The target was a four helix bundle protein from the Microgenomates group.

Target sequence: MNSFDKLKAWQEAHKLVVMIYKVTTSFPKHEMYRLTDQLCRSASSIAAILVEGNSRGSRKEYIHFVFQARASLEELKYHLLLAKDLGYLDESLYNKLMAQVDLVGKLINGLLRYLKSSRNVQYPKSNI

Starting binder sequence: MSDDDAEVERAKEPLYAELRRLAGGEFADEVRRFFGASRLSRRKQLRLLRFAVRLARRRARRR

Computed backbone of the complex, before any changes:
């Protein structure tokens, strides 16, 4: 996989972070700060973990970090569901956020497939 | 299923019951479906379910 695909996954995750921060600015702070905190933390973690994983020198480490980013995306999905079902997020805006979540999910899964399949395509090497 | 996994799944049931009482059966069932399809660890699912109950309790006090 080239740097473009890594950049794309990060770019779309970053857009998601911005969308989450914008949406949560309208939440009532007294009643919602715990949910707002979880939404922002989950979203920020996706982008931060992708950057951290990309800076590692090992493909095995990178794969591990990308799995962690996927877990953070799942947490974000959960908190968005709570926000919708408890009446803090209207369905139209929920659907817009979920569309971006799904795009980021596709890019994360594509990154994982690439990193795993690249490990399977290598020439015999007996050097340390 | 490991004994730890079974123990975690049993711990979820009172939380689903509380969620149903506080926020309704449709909501509790949707949360159960979410975790049924989730790739998150069972311990993380339990932590997130506890969070949902906490939110539902606060919302019920506010009504």
């Amino acid at each position: 996989m080239n740097s473009f695909d890594k950049l794309k996954a990060w770019q779309e995750a970053h857009k998601l972070v911005v969308m989450i921060y914008k949406v949560t600015t309208s939440f009532p702070k007294h009643e919602m700060y715990r949910l707002t905190d979880q939404l922002c933390r989950s979203a920020s973690s996706i982008a931060a973990i992708l950057v951290e994983g990309n800076s590692r020198g090992s493909r095995k480490e990178y794969i591990h970090f990308v799995f962690q980013a996927r877990a953070s995306l799942e947490e974000l999905k959960y908190h968005l569901l709570l926000a919708k079902d408890l009446g803090y997020l209207d369905e139209s805006l929920y659907n817009k956020l979920m569309a971006q979540v799904d795009l980021v999910g596709k890019l994360i899964n594509g990154l994982l497939r690439y990193l795993k399949s690249s490990r399977n395509v290598q020439y015999p090497k007996s050097n340390i | 299923m490991s004994d730890d996994d079974a123990e975690v799944e049993r711990a979820k049931e009172p939380l689903y019951a509380e969620l149903r009482r506080l926020a309704g059966g449709e909501f509790a069932d949707e949360v159960r479906r979410f975790f049924g399809a989730s790739r998150l660890s069972r311990r993380k699912q339990l932590r997130l379910l506890r969070f949902a109950v906490r939110l539902a309790r606060r919302r019920a006090r506010r009504r």

All structures and outcomes here were computed, so each verdict reflects a predicted interface rather than a laboratory measurement.

The first variant changed leucine 48 to glutamine in the binder's third helix. The leucine lay against the target's Tyr78 and hydrogen-bonded to it through its own backbone. The mutation was predicted to be very harmful, and the binder could no longer be placed reliably on the target. A polar amide was probably a poor substitute for a hydrocarbon beside the aromatic ring.

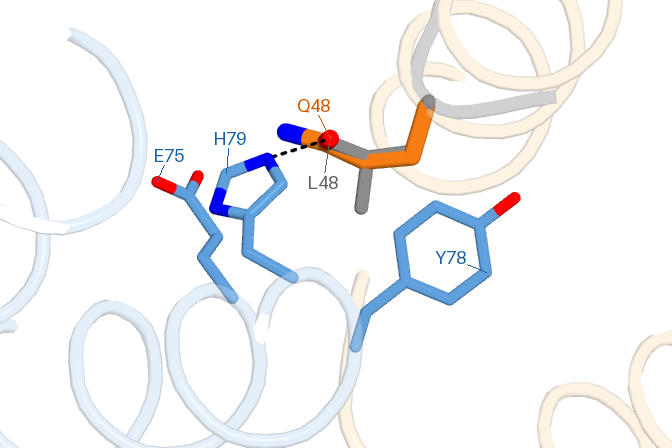
Binder leucine 48 (gray) to glutamine (orange), with the target's Glu75, Tyr78 and His79 in blue. Only one of the repeated predictions is pictured each time, with dashes for its possible hydrogen bonds; some don't hold up in repeat predictions, and the text doesn't count them.

In a binder loop, arginine 39 to aspartate replaced a side chain that rested against the target's Arg70, another positive residue. This was predicted to be helpful, and the variant became the working design. Asp39 formed a salt bridge with Arg70, so the gain likely came from turning repulsion into attraction.

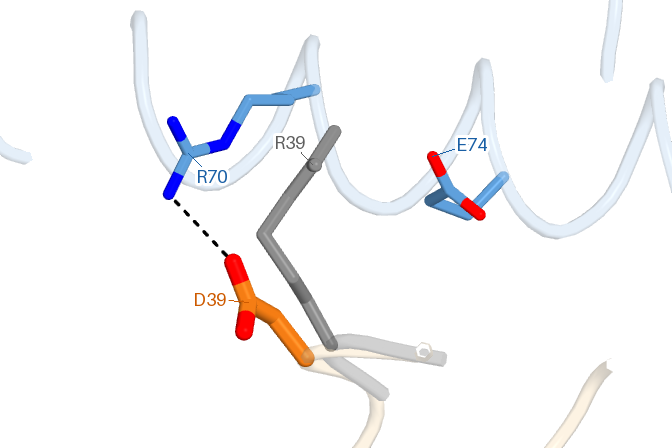
Binder arginine 39 to aspartate, with the target's Arg70 and Glu74.

Arginine 47 to tyrosine altered a third-helix residue that formed a salt bridge with the target's Glu75. The change was predicted to be strongly harmful. The tyrosine only grazed the target's Gln38, which suggested that a neutral ring offered little in exchange for the lost charge pair.

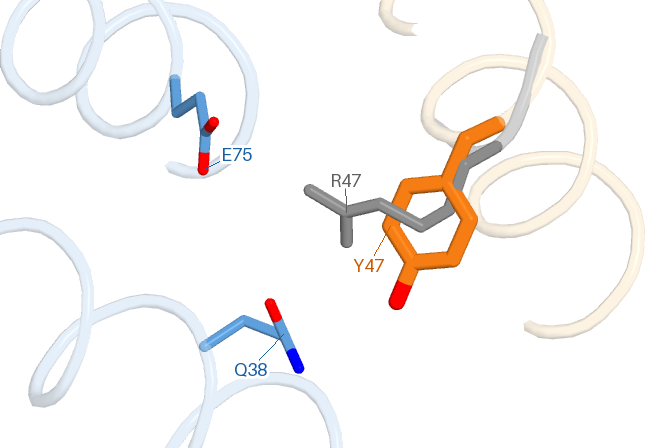
Binder arginine 47 to tyrosine, beside target residues Gln38 and Glu75.

One turn along the same helix came phenylalanine 51 to glutamine. The ring had nestled among the target's Arg34, Leu35, Gln38, His79 and Leu82. Replacing it was predicted to be very harmful. Gln51 kept only faint contact with Gln38 and His79, apparently because a slimmer, polar side chain could not fill this partly hydrophobic site.

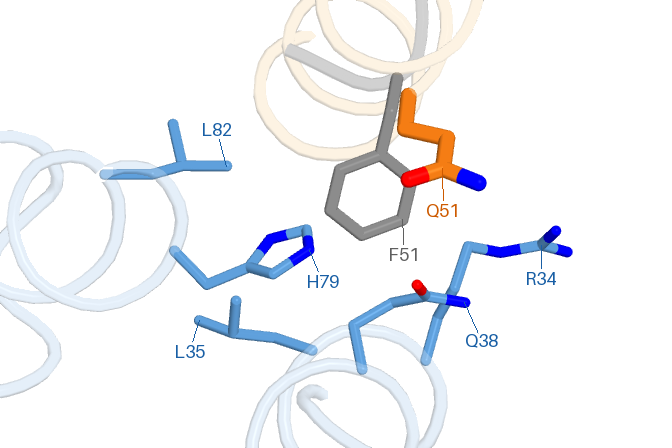
Binder phenylalanine 51 to glutamine, among the target's Arg34, Leu35, Gln38, His79 and Leu82.

In the binder's second helix, phenylalanine 34 to tryptophan enlarged a ring that sat against the target's Glu74, Lys77 and Tyr78. The prediction marked this as highly harmful. No dependable arrangement of the complex emerged, leaving no new contacts to inspect, but the double ring may have been too large for the space.

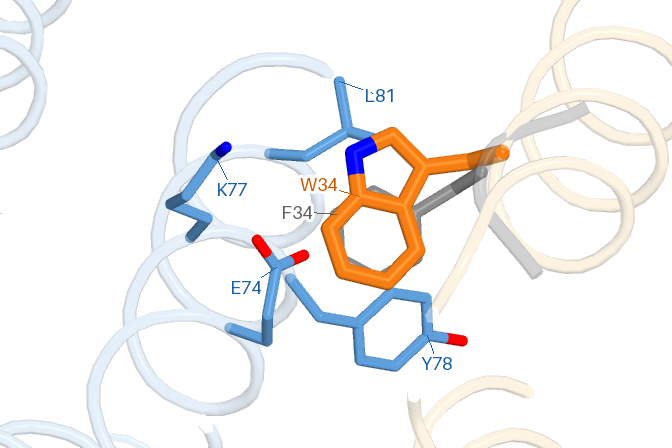
Binder phenylalanine 34 to tryptophan, with target residues Glu74, Lys77, Tyr78 and Leu81.

Leucine 48 to phenylalanine put an aromatic side chain where the binder's leucine met the target's Tyr78. It was predicted to be very harmful, and the binder's position became uncertain. Taken with the glutamine variant, this suggested that hydrophobic character alone was insufficient and that leucine's size and shape mattered.

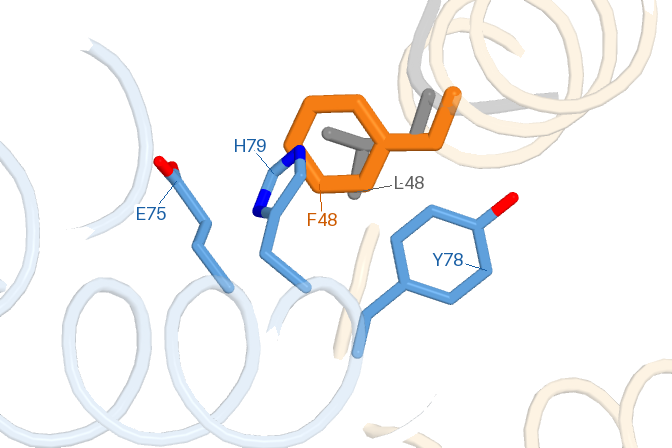
Binder leucine 48 to phenylalanine, near the target's Glu75, Tyr78 and His79.

The next variant changed phenylalanine 27 to arginine in the second helix, where the ring touched the target's Leu82 and Asp85. Its predicted effect was strongly harmful. Arg27 made a salt bridge with Asp85 but gave up Leu82. Elsewhere, binder Leu55 picked up contact with Leu82, and binder Arg62 lost the target's Glu31. The new charge pair seemingly could not make up for removing the ring from a hydrophobic patch.

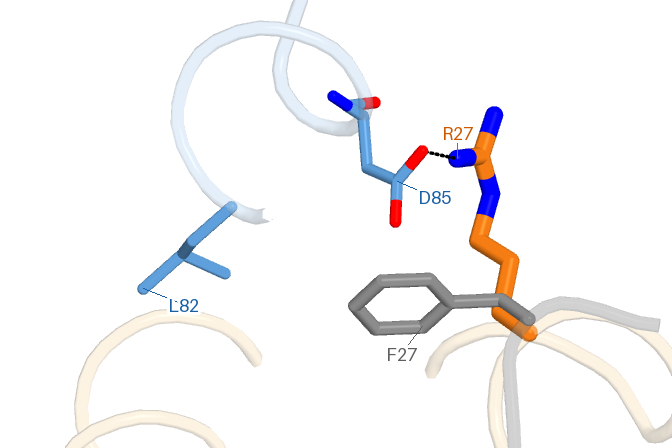
Binder phenylalanine 27 to arginine, with the target's Leu82 and Asp85.

Leucine 48 to glutamate introduced a negative charge at the binder position that leaned on the target's Tyr78. This variant was predicted to be very harmful and yielded no trustworthy bound structure. Glutamate shares glutamine's length and may have fitted just as poorly, with the added cost of burying a charge near the target's Glu75.

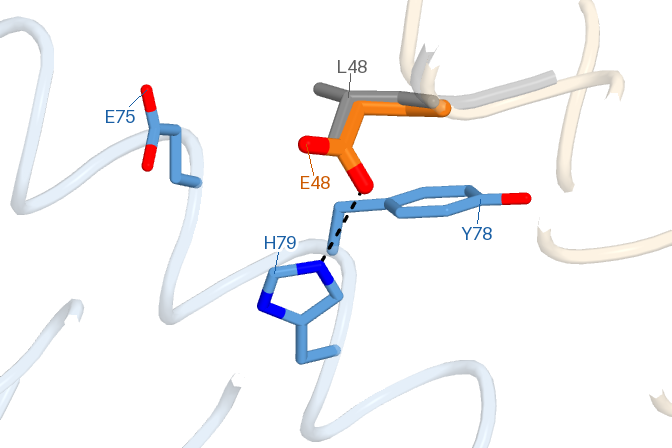
Binder leucine 48 to glutamate, alongside target residues Glu75, Tyr78 and His79.

Another variant changed leucine 48 to asparagine, again at the contact with the target's Tyr78. It was predicted to be harmful, though less so than the earlier replacements there. Asn48 preserved both the packing and the backbone hydrogen bond with Tyr78 and added a hydrogen bond to the target's Glu75, while binder Lys44 stopped packing against that glutamate. Asparagine branches at the same point as leucine, so it may have mimicked the shape without supplying the hydrophobic surface. The working design kept Leu48.

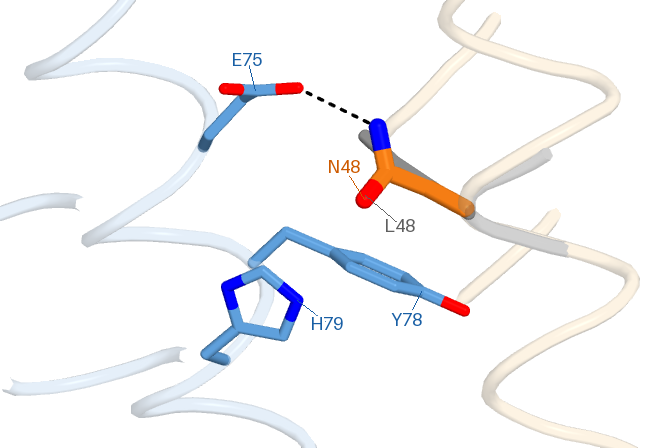
Binder leucine 48 to asparagine, with the target's Glu75, Tyr78 and His79.

Glutamate 30 to lysine reversed a charge in the second helix. The glutamate touched the target's Leu81 and lay close to its similarly charged Asp85. The mutation was predicted to be helpful and joined Asp39 in the working design. Lys30 settled against Asp85 and formed a salt bridge with it, a pairing that presumably outweighed the nearby positive charge of the target's Lys84.

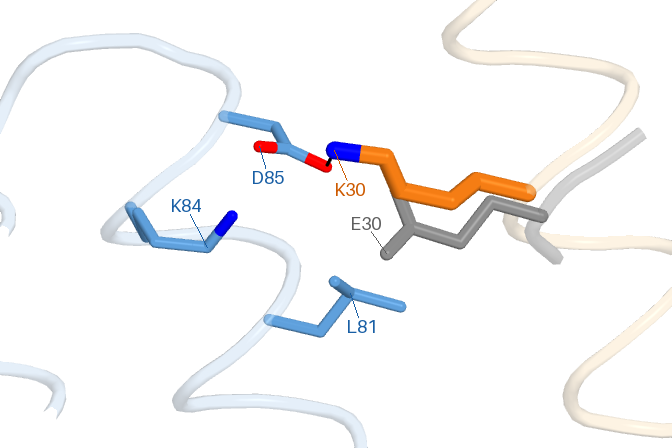
Binder glutamate 30 to lysine, near target residues Leu81, Lys84 and Asp85.

In the first helix, alanine 23 to glutamate lengthened a side chain that scarcely reached the target's Leu86. This too was predicted to be helpful, and it was carried forward with Lys30 and Asp39. Glu23 packed against Leu86 without forming a salt bridge to the target, so the benefit may have come from the reach of its carbon chain.

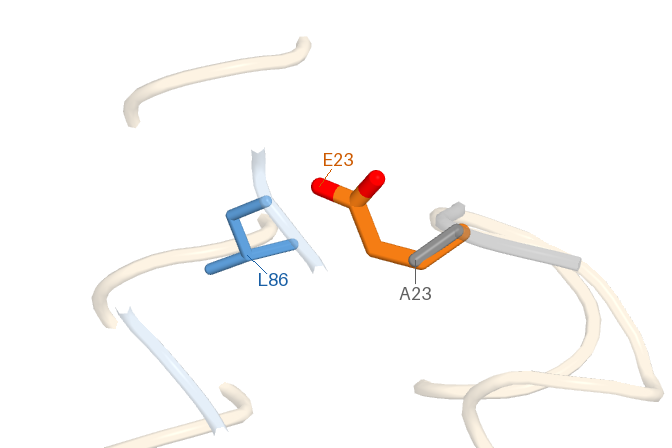
Binder alanine 23 to glutamate, beside the target's Leu86.

Arginine 59 to lysine exchanged one positive residue for another in the third helix. The arginine lay against the target's Leu86 and Tyr88, hydrogen-bonding to Tyr88 and to the backbone of Leu86. The exchange was predicted to be highly harmful. Lys59 retained only the bond to the Leu86 backbone. Arginine's flat guanidinium group can pack and bond in several directions at once, which lysine's small amine probably could not match.

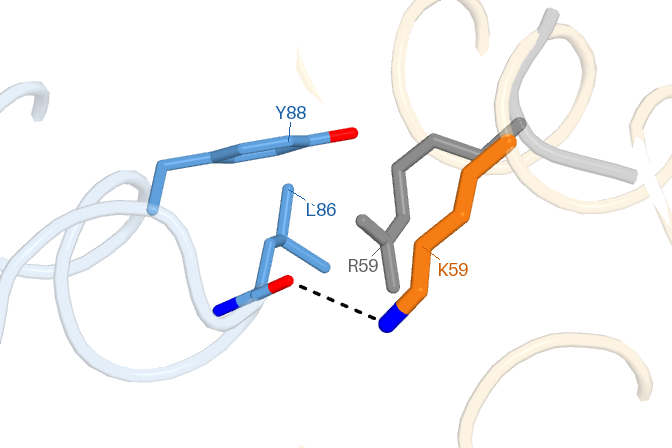
Binder arginine 59 to lysine, with the target's Leu86 and Tyr88.

Leucine 40 to alanine shortened a loop residue that rested on the target's Ala71 and Glu74. A very harmful effect was predicted. Ala40 had no consistent contact with the target, although binder Leu48 gained one with the target's Glu75. The leucine had likely anchored the loop to the target's helix.

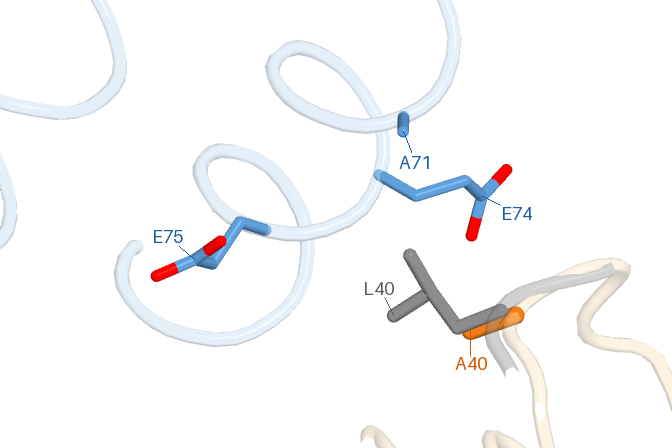
Binder leucine 40 to alanine, near target residues Ala71, Glu74 and Glu75.

Alanine 52 to leucine added bulk in the third helix, where the alanine's methyl group met the target's Leu82. The variant was predicted to be strongly harmful, and how it would sit on the target was left unresolved. One plausible reading was that the helices approached too closely here to admit a larger side chain.

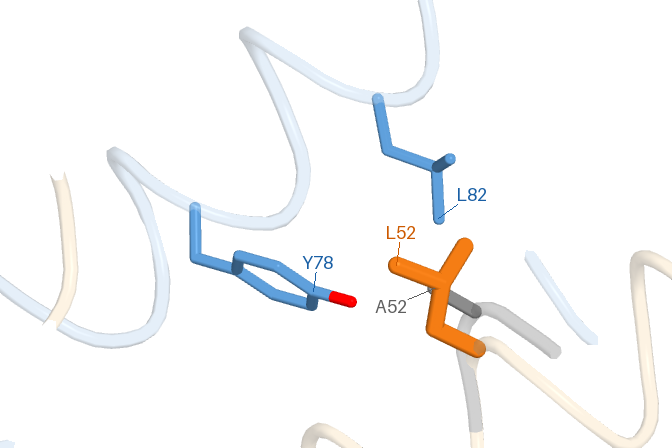
Binder alanine 52 to leucine, with the target's Tyr78 and Leu82.

Valine 31 to alanine trimmed a second-helix residue that lightly brushed the target's Tyr78 and Leu82. This was predicted to be very harmful. Ala31 brushed only Tyr78. Binder Leu48 lost its backbone hydrogen bond to that tyrosine and gained contact with the target's Glu75, while binder Ala52 came against Tyr78. The valine's own target contacts hardly explained so large an effect, but it may have held the binder's helices in position around the tyrosine.

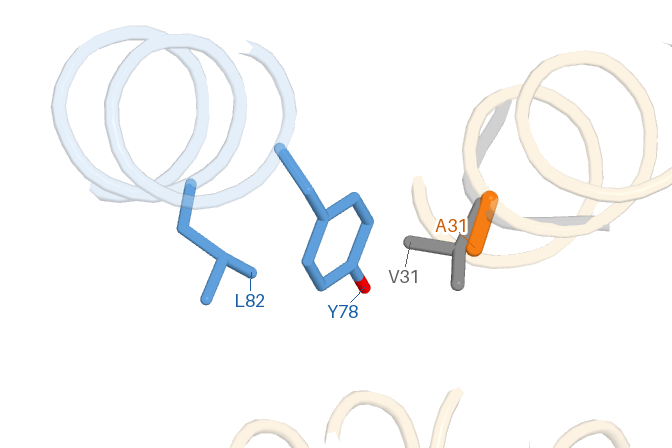
Binder valine 31 to alanine, beside target residues Tyr78 and Leu82.

Arginine 58 to lysine changed a third-helix residue that lay against the target's Arg34 despite their shared charge. In the prediction, the mutation was highly harmful. Lys58 stayed near Arg34 but no longer packed against it. Arginines can stack through their flat ends, so lysine may have kept the repulsion while losing the contact that offset it.

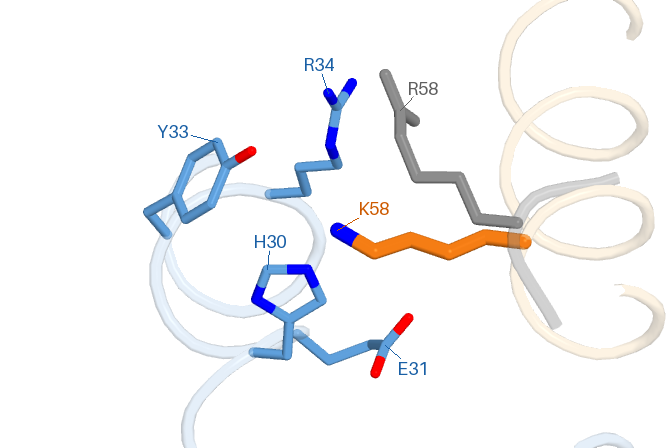
Binder arginine 58 to lysine, with the target's His30, Glu31, Tyr33 and Arg34.

Arginine 59 to methionine placed an uncharged chain where the binder had packed against and hydrogen-bonded to the target's Leu86 and Tyr88. It was predicted to be very harmful. Met59 touched Tyr88 but made neither hydrogen bond, and binder Lys30 gained contact with the target's Leu81. Lysine and methionine each reproduced only part of arginine's role, suggesting that the site needed packing and hydrogen bonding together.

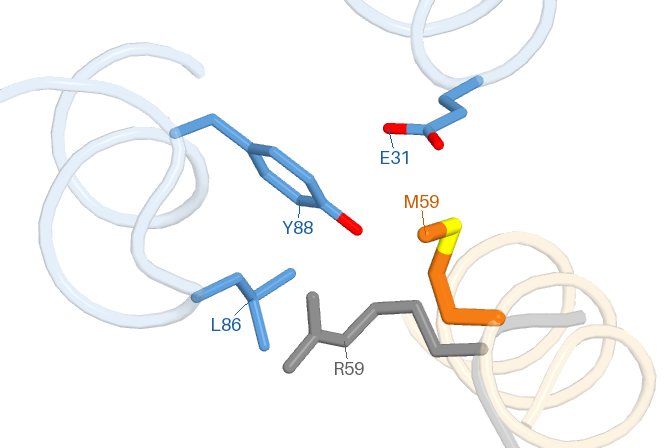
Binder arginine 59 to methionine, near the target's Glu31, Leu86 and Tyr88.

Glutamate 23 to tryptophan brought a large ring to the first-helix position that touched the target's Leu86. The change was predicted to be harmful, and Glu23 stayed. Trp23 still lay against Leu86, and binder Lys30 gained contact with the target's Leu81, so the contacts did not explain the decline. A flexible, polar side chain may simply have suited this spot better.

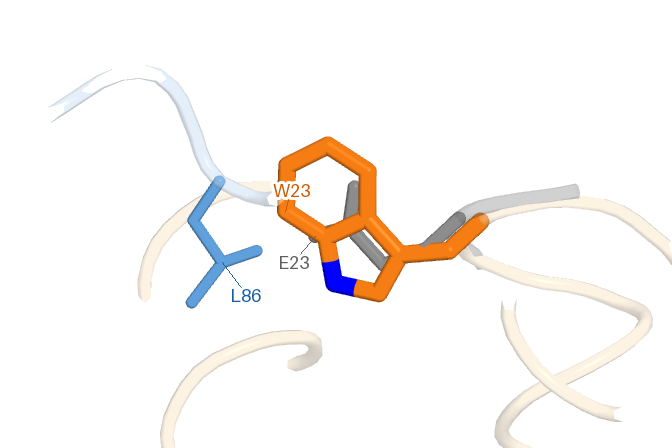
Binder glutamate 23 to tryptophan, with target residue Leu86.

The best design overall combined alanine 23 to glutamate, glutamate 30 to lysine and arginine 39 to aspartate. Together these mutations were predicted to be very helpful relative to the starting binder, and the resulting interface was modelled with confidence.

Final binder sequence: MSDDDAEVERAKEPLYAELRRLEGGEFADKVRRFFGASDLSRRKQLRLLRFAVRLARRRARRR

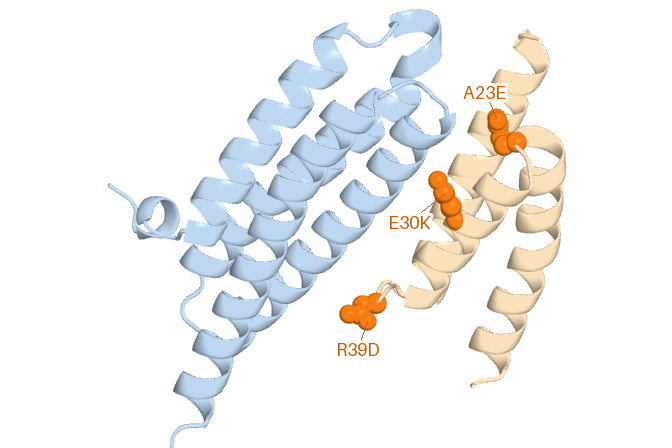
The whole final complex, with the target in pale blue, the binder in pale orange and the side chains that differ from the start as orange spheres.

The predictions favored a binder with a closely fitted hydrophobic center over the target's Tyr78 and Leu82. On the binder, that meant phenylalanine at positions 27, 34 and 51, leucine at 48 and a small alanine at 52, with Val31 in apparent support and Leu40 reaching out from the loop. Binder Phe35, Lys44, Leu55 and Arg62 also contacted the target but were never varied.

Around that center, the predictions favored complementary charges: binder Asp39 opposite the target's Arg70, and binder Lys30 opposite its Asp85. Binder Arg47 was much preferred to tyrosine, although its salt bridge with the target's Glu75 was not among the final contacts. Glutamate at binder position 23 served better than alanine or tryptophan beside the target's Leu86. Binder positions 58 and 59 called for arginine, the former lying against the target's Arg34 and the latter packing and hydrogen-bonding at its Leu86 and Tyr88. The changes to avoid were adding bulk to the center, trimming binder Val31 or Leu40, treating lysine as equivalent to arginine, and trading hydrophobic packing for a polar side chain, even one that gained a hydrogen bond or salt bridge.